The binder covered a largely polar surface of a Leuconostoc type II toxin-antitoxin system PemK/MazF family toxin. The site comprised a long, glycine-rich loop with a short threonine helix, strands bearing charged and hydrophobic side chains, and several neighboring loops.

Target sequence: MLSIKQGSIAFIDAEPHAGKEYGGHDTTTGNIRRPVIVISGNDFNRVSGSFVMVFPITSQDKSRNPLAFPVLTNVQEGGIKGYIMATQILGYDFEARHGEVVGELDPGTTRKLAKIAQAMFK

Starting antibody Fv: VH: EVQLVQSGAEVKKPGESLKISCKGSGYNFTSSYLGWVRQMPGKGLEWMGDIRPRLSKTYYSEKFKVQVTISADKSISTAYLQWSSLKASDTAMYYCARKGRNEFNALVYWGQGTLVTVSS VL: DIVMTQTPLSLSVTPGQPASISCRSSQSLVSSDGDDGLHWYLQKPGQSPQLLIYEVSNRFEGVPDRFSGSGSGTDFTLKISRVEAEDVGVYYCMQELKSPETFGQGTKVEIK

Predicted starting complex, target first:
């Protein structure tokens, strides 16, 4: 099991959700998982215990959205292909949401996304 | 390489019990959902249900909910489909299939199938 | 339950010619984040089903580019631009938006 850090790619249980929040795939089929990128910093993650702040990932084509960033990981194990949606920052209890770290973004992309997250609070 | 290997063909009589298996390898068994699909002779595919092995949580098609039990033993990466009392109408090919790890529910990897024949 | 209706149920095609299979759902398949929960499978004679297309139009790895999917909402189409002998089998659409997941009846594709 990989440790949680800024830039971690993880799956979490995304239900329940509300409105236009990115939720699980379909609450009625039992698949409530959603891939996310951990954007909260390592010190925050350590101090908060199990809480993280994330951007969700969608498989929908978001190539025309300037706040959507393509991601492609190794698909051999059913990896992740889609867009990181920097339009929503979500806070989760990683343990309670049954989080599973499955990879890590490159540092350059992680820094870019972290700056976007910071800009949300300007 | 992801593989799903199912137990061998079964010939049974009405009223007998049966438990067939699906062993997964080449992936983390607890990180994805595993489902069962029935194909009656000469017919199409029917979703029976799935299991999330991490939580031992099962989801059934209402049609099959009282007819079969889906379970898993995560210590040996194996899912099961079982009947307490078989009927002739249970004669079919049964597939296990793993859902993808992405946000989609597509059945990405399929077992080879287990033929179950129930006859007097 | 969402009913998936395929047309035609059987299709006989001259090698090298195109084929088109329609799949219609009784309800919209658009998910909460805008994805259509519609997939296509091929079951070749004597084999297990295999994934061809996921989420309407995405070819699964290793699937030739002569296969394409399109559609939205309730109407979906699988096209084979040039049918080859290895494409023989039964094609199924499947919805996974709502439990229970349901398949179309299947479309048998043969070479004439």
């Amino acid at each position: 099991m990989l440790s949680i850090k800024q830039g971690s790619i993880a799956f979490i249980d995304a239900e329940p959700h509300a409105g236009k929040e990115y939720g699980g795939h379909d609450t009625t089929t039992g698949n409530i998982r959603r891939p996310v990128i951990v954007i909260s910093g390592n010190d925050f993650n350590r101090v908060s215990g199990s809480f993280v702040m994330v951007f969700p990932i969608t498989s929908q084509d978001k190539s025309r959205n300037p706040l959507a960033f393509p991601v492609l990981t190794n698909v051999q194990e059913g990896g992740i292909k889609g867009y990181i949606m920097a339009t929503q920052i979500l806070g989760y209890d990683f343990e309670a949401r049954h989080g599973e770290v499955v990879g890590e973004l490159d540092p350059g992309t992680t820094r870019k996304l972290a700056k976007i997250a910071q800009a949300m609070f300007k | 390489e992801v593989q799903l290997v199912q137990s061998g063909a079964e010939v049974k009589k009405p009223g007998e019990s049966l438990k067939i298996s699906c062993k997964g390898s080449g992936y983390n068994f607890t990180s994805s959902y595993l489902g069962w699909v029935r194909q009656m002779p000469g017919k199409g595919l029917e979703w029976m249900g799935d299991i999330r092995p991490r939580l031992s949580k099962t989801y059934y098609s209402e049609k099959f909910k009282v007819q079969v039990t889906i379970s898993a033993d995560k210590s040996i990466s194996t899912a099961y489909l079982q009947w307490s009392s078989l009927k002739a109408s249970d004669t079919a090919m049964y597939y296990c299939a793993r859902k993808g790890r992405n946000e989609f529910n597509a059945l990405v990897y399929w077992g080879q199938g287990t033929l179950v024949t129930v006859s007097s | 339950d969402i009913v998936m209706t395929q047309t035609p149920l059987s299709l006989s095609v001259t090698p090298g010619q195109p084929a088109s299979i329609s799949c219609r759902s009784s309800q919209s398949l658009v998910s909460s984040d805008g994805d259509d929960g519609l997939h296509w499978y091929l079951q070749k004679p004597g084999q297990s089903p295999q994934l061809l297309i996921y989420e309407v139009s995405n070819r699964f790895e290793g699937v030739p580019d002569r296969f394409s999917g399109s559609g939205s909402g309730t109407d979906f189409t699988l096209k084979i631009s040039r049918v080859e002998a290895e494409d023989v089998g039964v094609y199924y659409c499947m919805q996974e938006l709502k439990s229970p997941e349901t398949f179309g009846q299947g479309t048998k594709v043969e070479i004439k």

Nothing was measured: all structures and outcomes are computed predictions. Binder residues are labelled heavy or light and numbered sequentially along each chain. Each variant was made from, and compared with, the best design so far, called the working design.

## Light S99H

Light S99H was predicted to be unfavorable for binding and was dropped. In CDR-L3, light Ser99 had rested against target Thr28 and Thr29. The variant could not be placed reliably, but an imidazole ring may have been too bulky beside this helix.

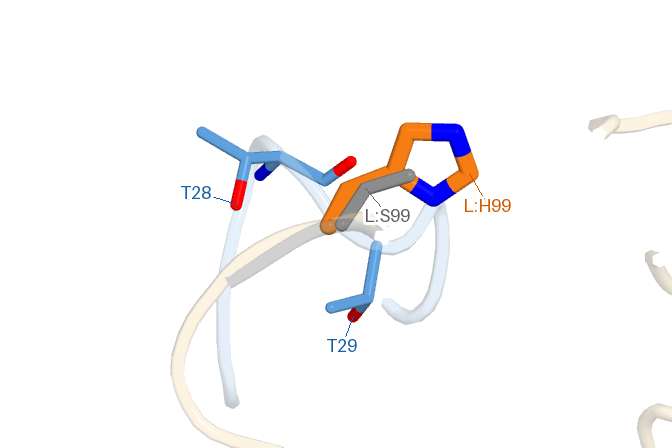
Light S99H overlaid on the earlier pose near target Thr28 and Thr29, with the old side chain gray, the new one orange and target residues blue. Dashes in these pictures mark polar contacts in a single prediction; the text counts only contacts that most of the models share.

## Light D33E

With light D33E, the binder was expected to grip more loosely than the working design, so aspartate stayed. Light Asp33 in CDR-L1 had touched target Tyr22 and formed a salt bridge with target Arg34. The new contacts were uncertain, but since glutamate preserves the charge, its extra length was the likelier problem.

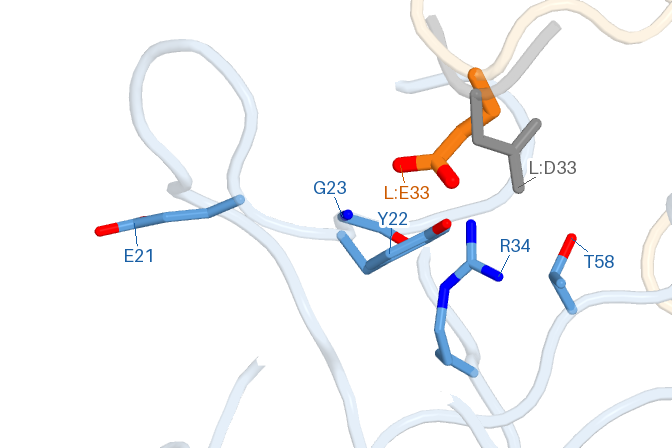
Light D33E overlaid on the earlier pose near target Tyr22 and Arg34.

## Heavy Y59E

Carrying heavy Y59E, the binder was impaired in predicted binding, and the variant was set aside. Heavy Tyr59 in CDR-H2 had lain against target Gly30. No dependable pose emerged, though a flexible acid is plausibly a poor substitute for a flat ring over glycine's exposed backbone.

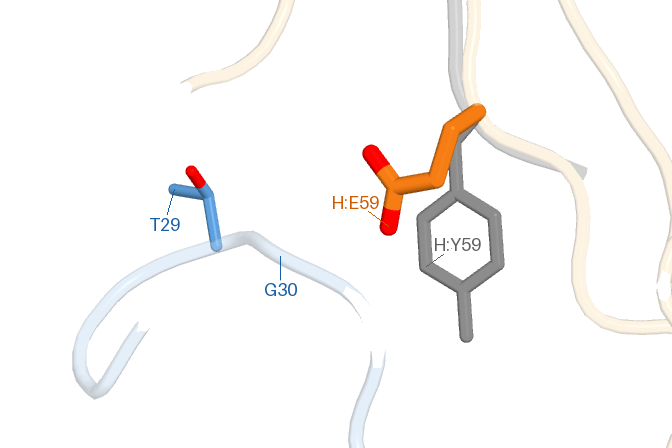
Heavy Y59E with target Thr29 and Gly30.

## Heavy K99N and R101L

Together, heavy K99N and R101L were computed to disfavor binding, and neither was kept. In CDR-H3, heavy Lys99 had only grazed target Thr29, whereas heavy Arg101 had contacted target Phe11 and Gly78 and paired with target Glu100. Leucine cannot form that salt bridge, a possible cause, but the pose was uncertain and neither replacement was tested alone.

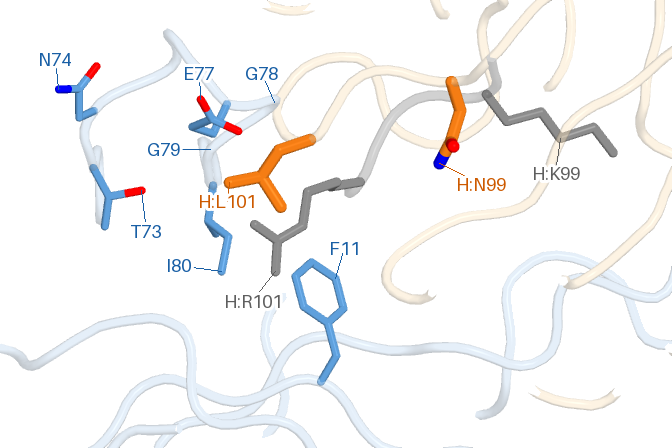
Heavy K99N and R101L overlaid on the earlier pose near target Phe11, Glu77 and Gly78.

## Heavy R52T

Once heavy R52T was made, the modelled grip loosened, so arginine was retained. Heavy Arg52 in CDR-H2 had formed a salt bridge with target Asp13 while lying near the like charge of target Arg33. Threonine's position was unresolved, but the result suggested that the bridge outweighed any repulsion.

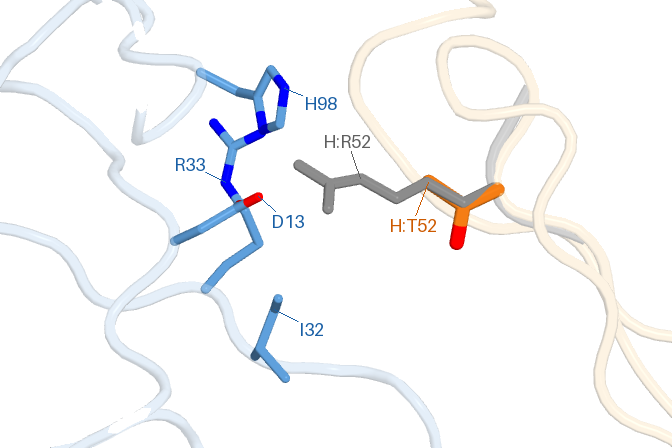
Heavy R52T overlaid on the earlier pose near target Asp13 and Arg33.

## Heavy Y33F and L55Y

The variant carrying heavy Y33F and L55Y was predicted to bind less well and went no further. Heavy Tyr33 in CDR-H1 had hydrogen-bonded to the target Gly30 backbone and lain against target Gly30, Asn31 and Arg33. Heavy Leu55 in CDR-H2 had met target His98. Either the missing hydroxyl or the added bulk could have hurt, and no reliable structure was available to distinguish them.

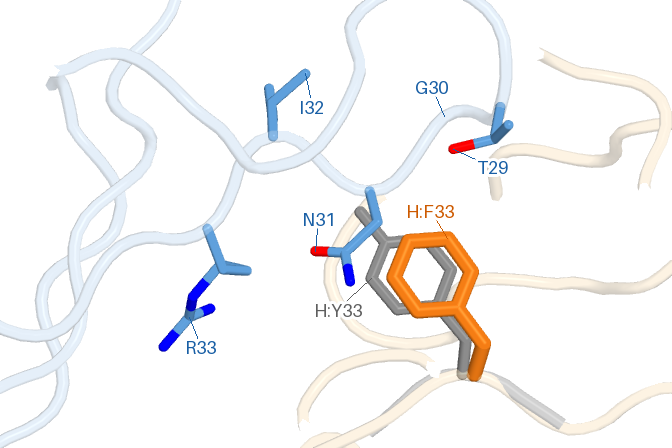
Heavy Y33F overlaid on the earlier pose near target Gly30, Asn31 and Arg33.

## Light S99F

Light S99F was unfavorable for predicted binding and was discarded. Serine had fitted against target Thr28 and Thr29, while phenylalanine could not be located with confidence. As with histidine, the likely reading was that this spot tolerated rings poorly.

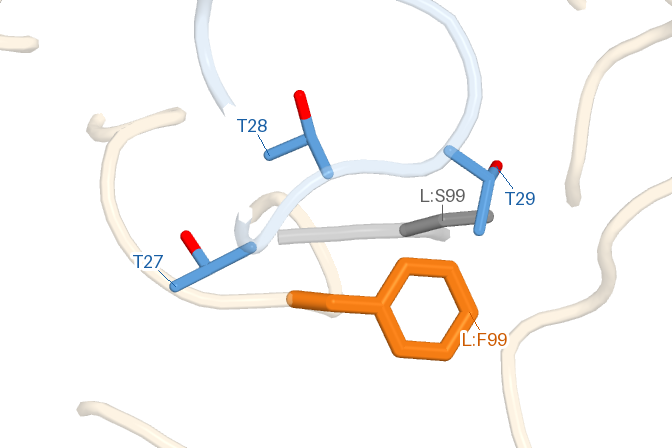
Light S99F with target Thr27, Thr28 and Thr29.

## Heavy Y27L and light S57D

After heavy Y27L and light S57D, the binder was expected to grip more tightly, and it became the working design. Heavy Tyr27 in CDR-H1 had brushed target Glu77, but leucine made no consistent contact. Neither did serine or aspartate at light position 57 in CDR-L2. Elsewhere, heavy Phe104 settled against target His25 and Pro35, and heavy Glu103 lost its packing with target Ser59. The effect may have been indirect, and neither replacement could be credited alone.

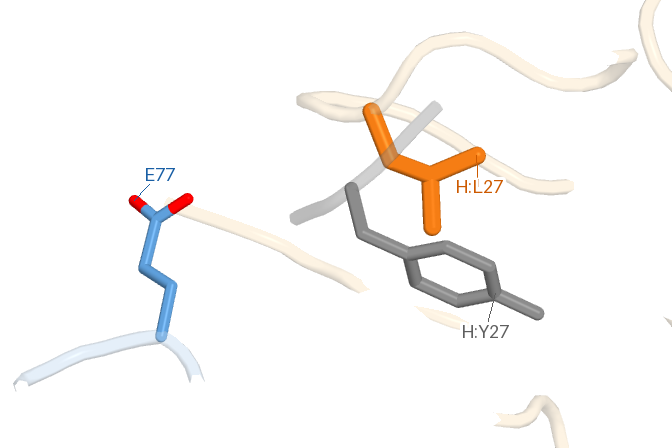
Heavy Y27L with target Glu77.

## Heavy N102F and light S32I

With heavy N102F and light S32I, computed binding was severely impaired, and both were rejected. Heavy Asn102 in CDR-H3 had sat against target Gly79 and Ile80, while light Ser32 in CDR-L1 had no regular target partner. Both replacements made small polar side chains larger and hydrophobic, but without a trustworthy pose the cause remained open.

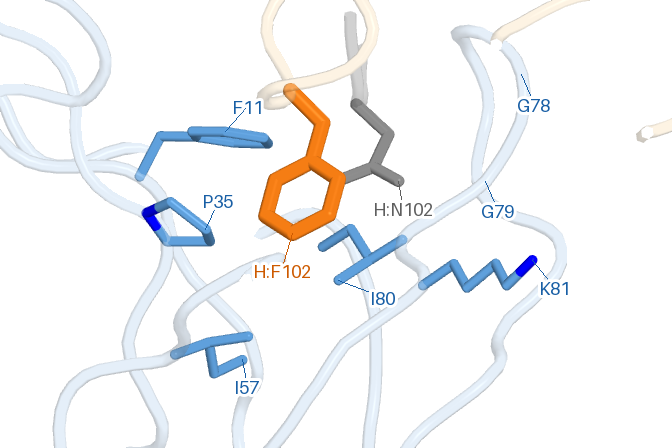
Heavy N102F with target Phe11, Gly79 and Ile80.

## Heavy S31K and L55F

Heavy S31K with L55F was predicted to be strongly unfavorable for binding and was not adopted. The backbone of heavy Ser31 in CDR-H1 had hydrogen-bonded to target Arg33, and heavy Leu55 had leaned on target His98. Lysine near an arginine might have been repelled, or the ring might have crowded the histidine. The geometry was too uncertain to tell.

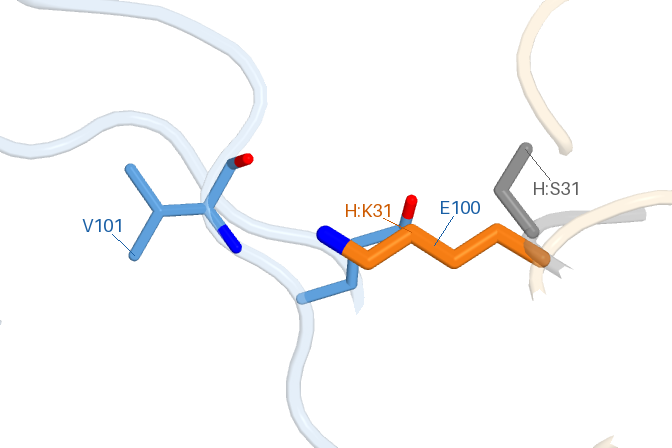
Heavy S31K overlaid on the earlier pose near target Glu100 and Val101.

## Light S99N

Once light S99N was made, the predicted grip became far tighter, and the replacement joined the working design. Serine had by then only skimmed target Thr28 and Thr29. Asparagine pressed against target Thr28 and hydrogen-bonded to its backbone, apparently offering polar reach without the bulk of histidine or phenylalanine.

Hydrogen bonds also appeared from heavy Lys99 and the light Glu96 backbone to target Asn31, and from the light Asp35 backbone to target His25. In exchange, target Asn31 lost its packing with heavy Tyr33 and its hydrogen bond with heavy Asn105, and heavy Phe104 came away from target His25.

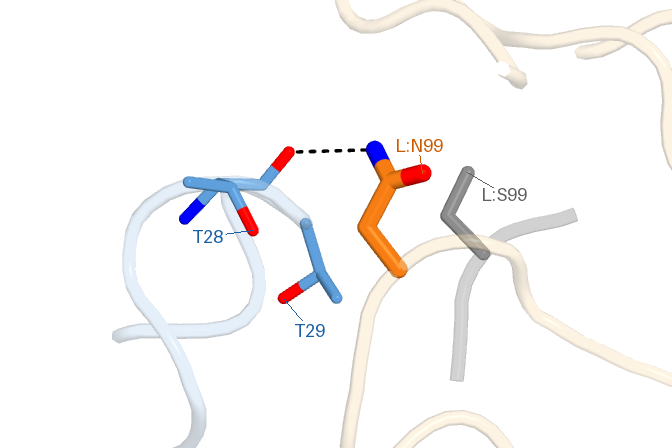
Light S99N with target Thr28 and Thr29.

## Heavy N102W and N105D

Carrying heavy N102W and N105D, the binder was greatly impaired in modelled binding, so the working design stood. In CDR-H3, heavy Asn102 had made only glancing contact with target Phe11 and Arg33, and heavy Asn105 had rested on target Asn31. The variant had no well-defined pose, and it could not separate the effect of bulk from that of charge.

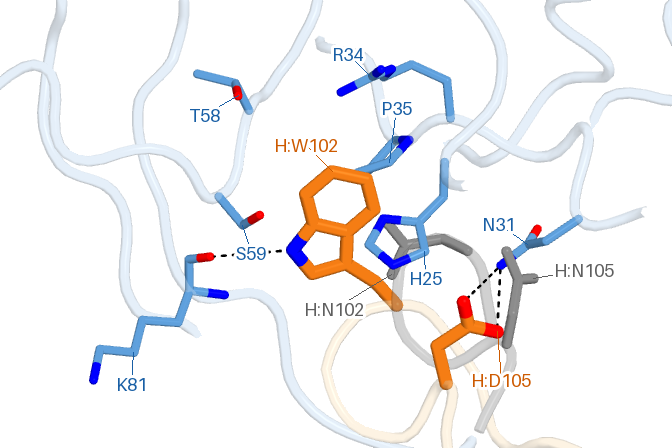
Heavy N102W and N105D with target His25, Asn31, Arg34 and Pro35.

## Heavy R54K

Heavy R54K was roughly neutral for predicted binding and was not carried forward. Heavy Arg54 in CDR-H2 had lain against target His98 and hydrogen-bonded to its backbone. Lysine scarcely reached that residue, and heavy Arg101 lost its packing with target Glu77. These contacts seemed to matter little, at least with the positive charge preserved.

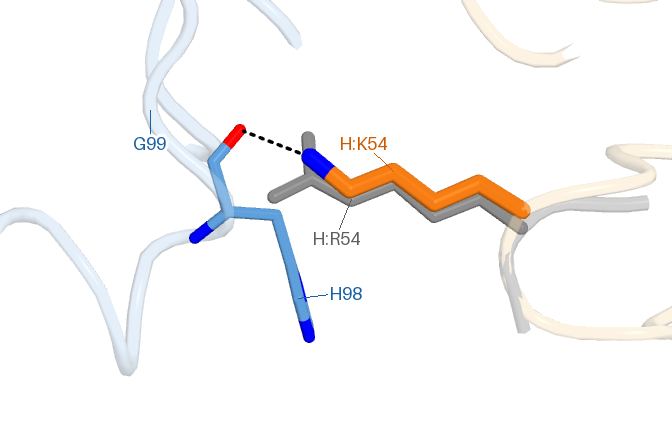
Heavy R54K with target His98 and Gly99.

## Heavy N105D

With heavy N105D alone, the binder was expected to grip far more loosely, so asparagine remained. Aspartate kept the contact with target Asn31, added one with target His25 and hydrogen-bonded to both. Heavy Tyr33 and light Asp35 also gained packing, with target Asn31 and Gln60 respectively.

However, the hydrogen bonds from heavy Lys99 to target Asn31 and from the light Asp35 backbone to target His25 disappeared, as did packing between heavy Tyr59 and target Thr29. The new charge may have disturbed this network or been costly to strip of water. This replacement could by itself have explained the result when it was paired with heavy N102W.

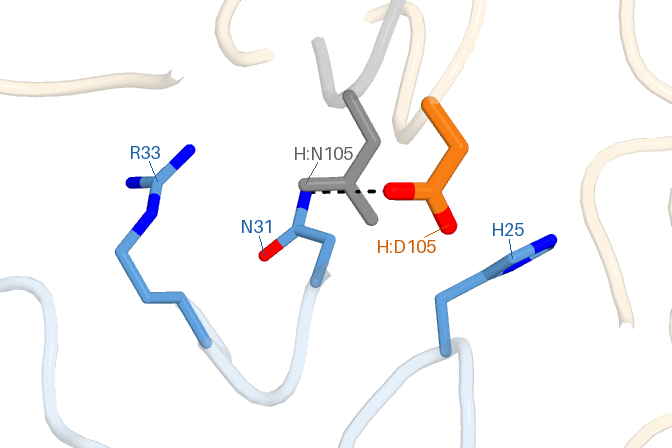
Heavy N105D with target His25, Asn31 and Arg33.

## Heavy L27Y

Carrying heavy L27Y, the binder improved in predicted binding, and the restored tyrosine was kept. Both side chains merely brushed target Glu77, so direct contact did not explain the gain. Heavy Asn102 acquired a hydrogen bond to the target Glu77 backbone, heavy Tyr59 reached target Thr28, and heavy Arg101 traded packing with target Glu77 for target Arg33. The result hinted that light S57D had driven the earlier paired gain, although it was never tested alone.

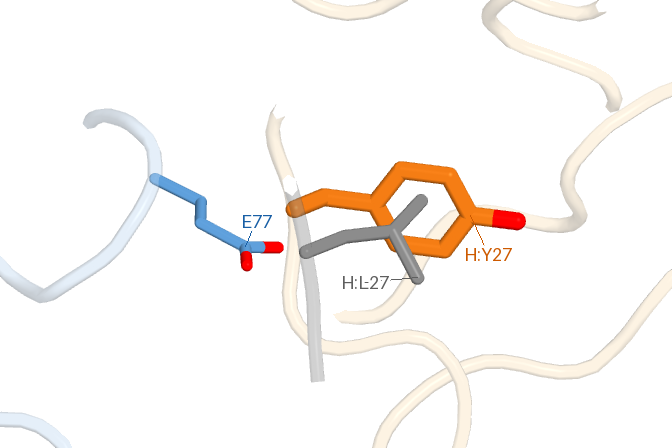
Heavy L27Y with target Glu77.

## The design and its interface

The heavy L27Y variant ranked best overall, with a confidently modelled interface and far better predicted binding than the start. It differed from the start only by light S57D and S99N.

Final sequence: VH: EVQLVQSGAEVKKPGESLKISCKGSGYNFTSSYLGWVRQMPGKGLEWMGDIRPRLSKTYYSEKFKVQVTISADKSISTAYLQWSSLKASDTAMYYCARKGRNEFNALVYWGQGTLVTVSS VL: DIVMTQTPLSLSVTPGQPASISCRSSQSLVSSDGDDGLHWYLQKPGQSPQLLIYEVDNRFEGVPDRFSGSGSGTDFTLKISRVEAEDVGVYYCMQELKNPETFGQGTKVEIK

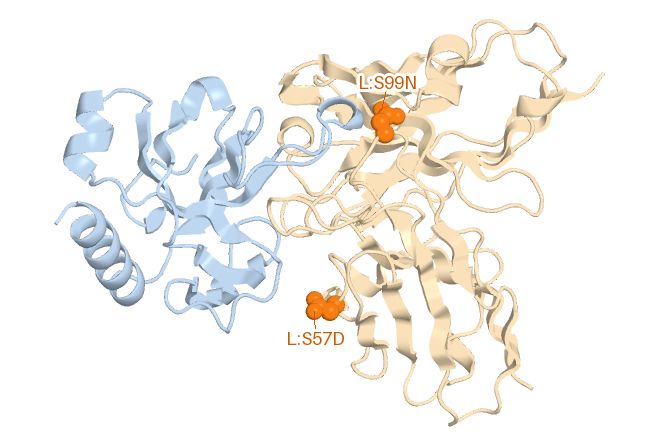
The final complex, with the target pale blue, the binder pale orange and the side chains changed by light S57D and S99N as orange spheres.

The predictions favored a polar network along the target stretch from His25 to Asn31. Light Asn99 bonded to the backbone there, heavy Lys99 and light Glu96 supplied further hydrogen bonds, heavy Asn105 stayed uncharged, and heavy Tyr33 and Tyr59 covered target Gly30. Around this stretch they favored complementary charges: heavy Arg52 for target Asp13, heavy Arg101 for target Glu100, and a CDR-L1 aspartate near target Arg34, a role held by light Asp35 in the final model. Tyrosine was preferred to leucine at heavy position 27, while heavy position 54 accepted arginine or lysine.

The predictions argued against rings at light position 99, a longer acid at light 33, threonine at heavy 52, and acids at heavy 59 and especially heavy 105. Aromatics at heavy 55 and 102 also fared poorly, but that warning, like the preferences at heavy 33, 99 and 101, rested on paired replacements.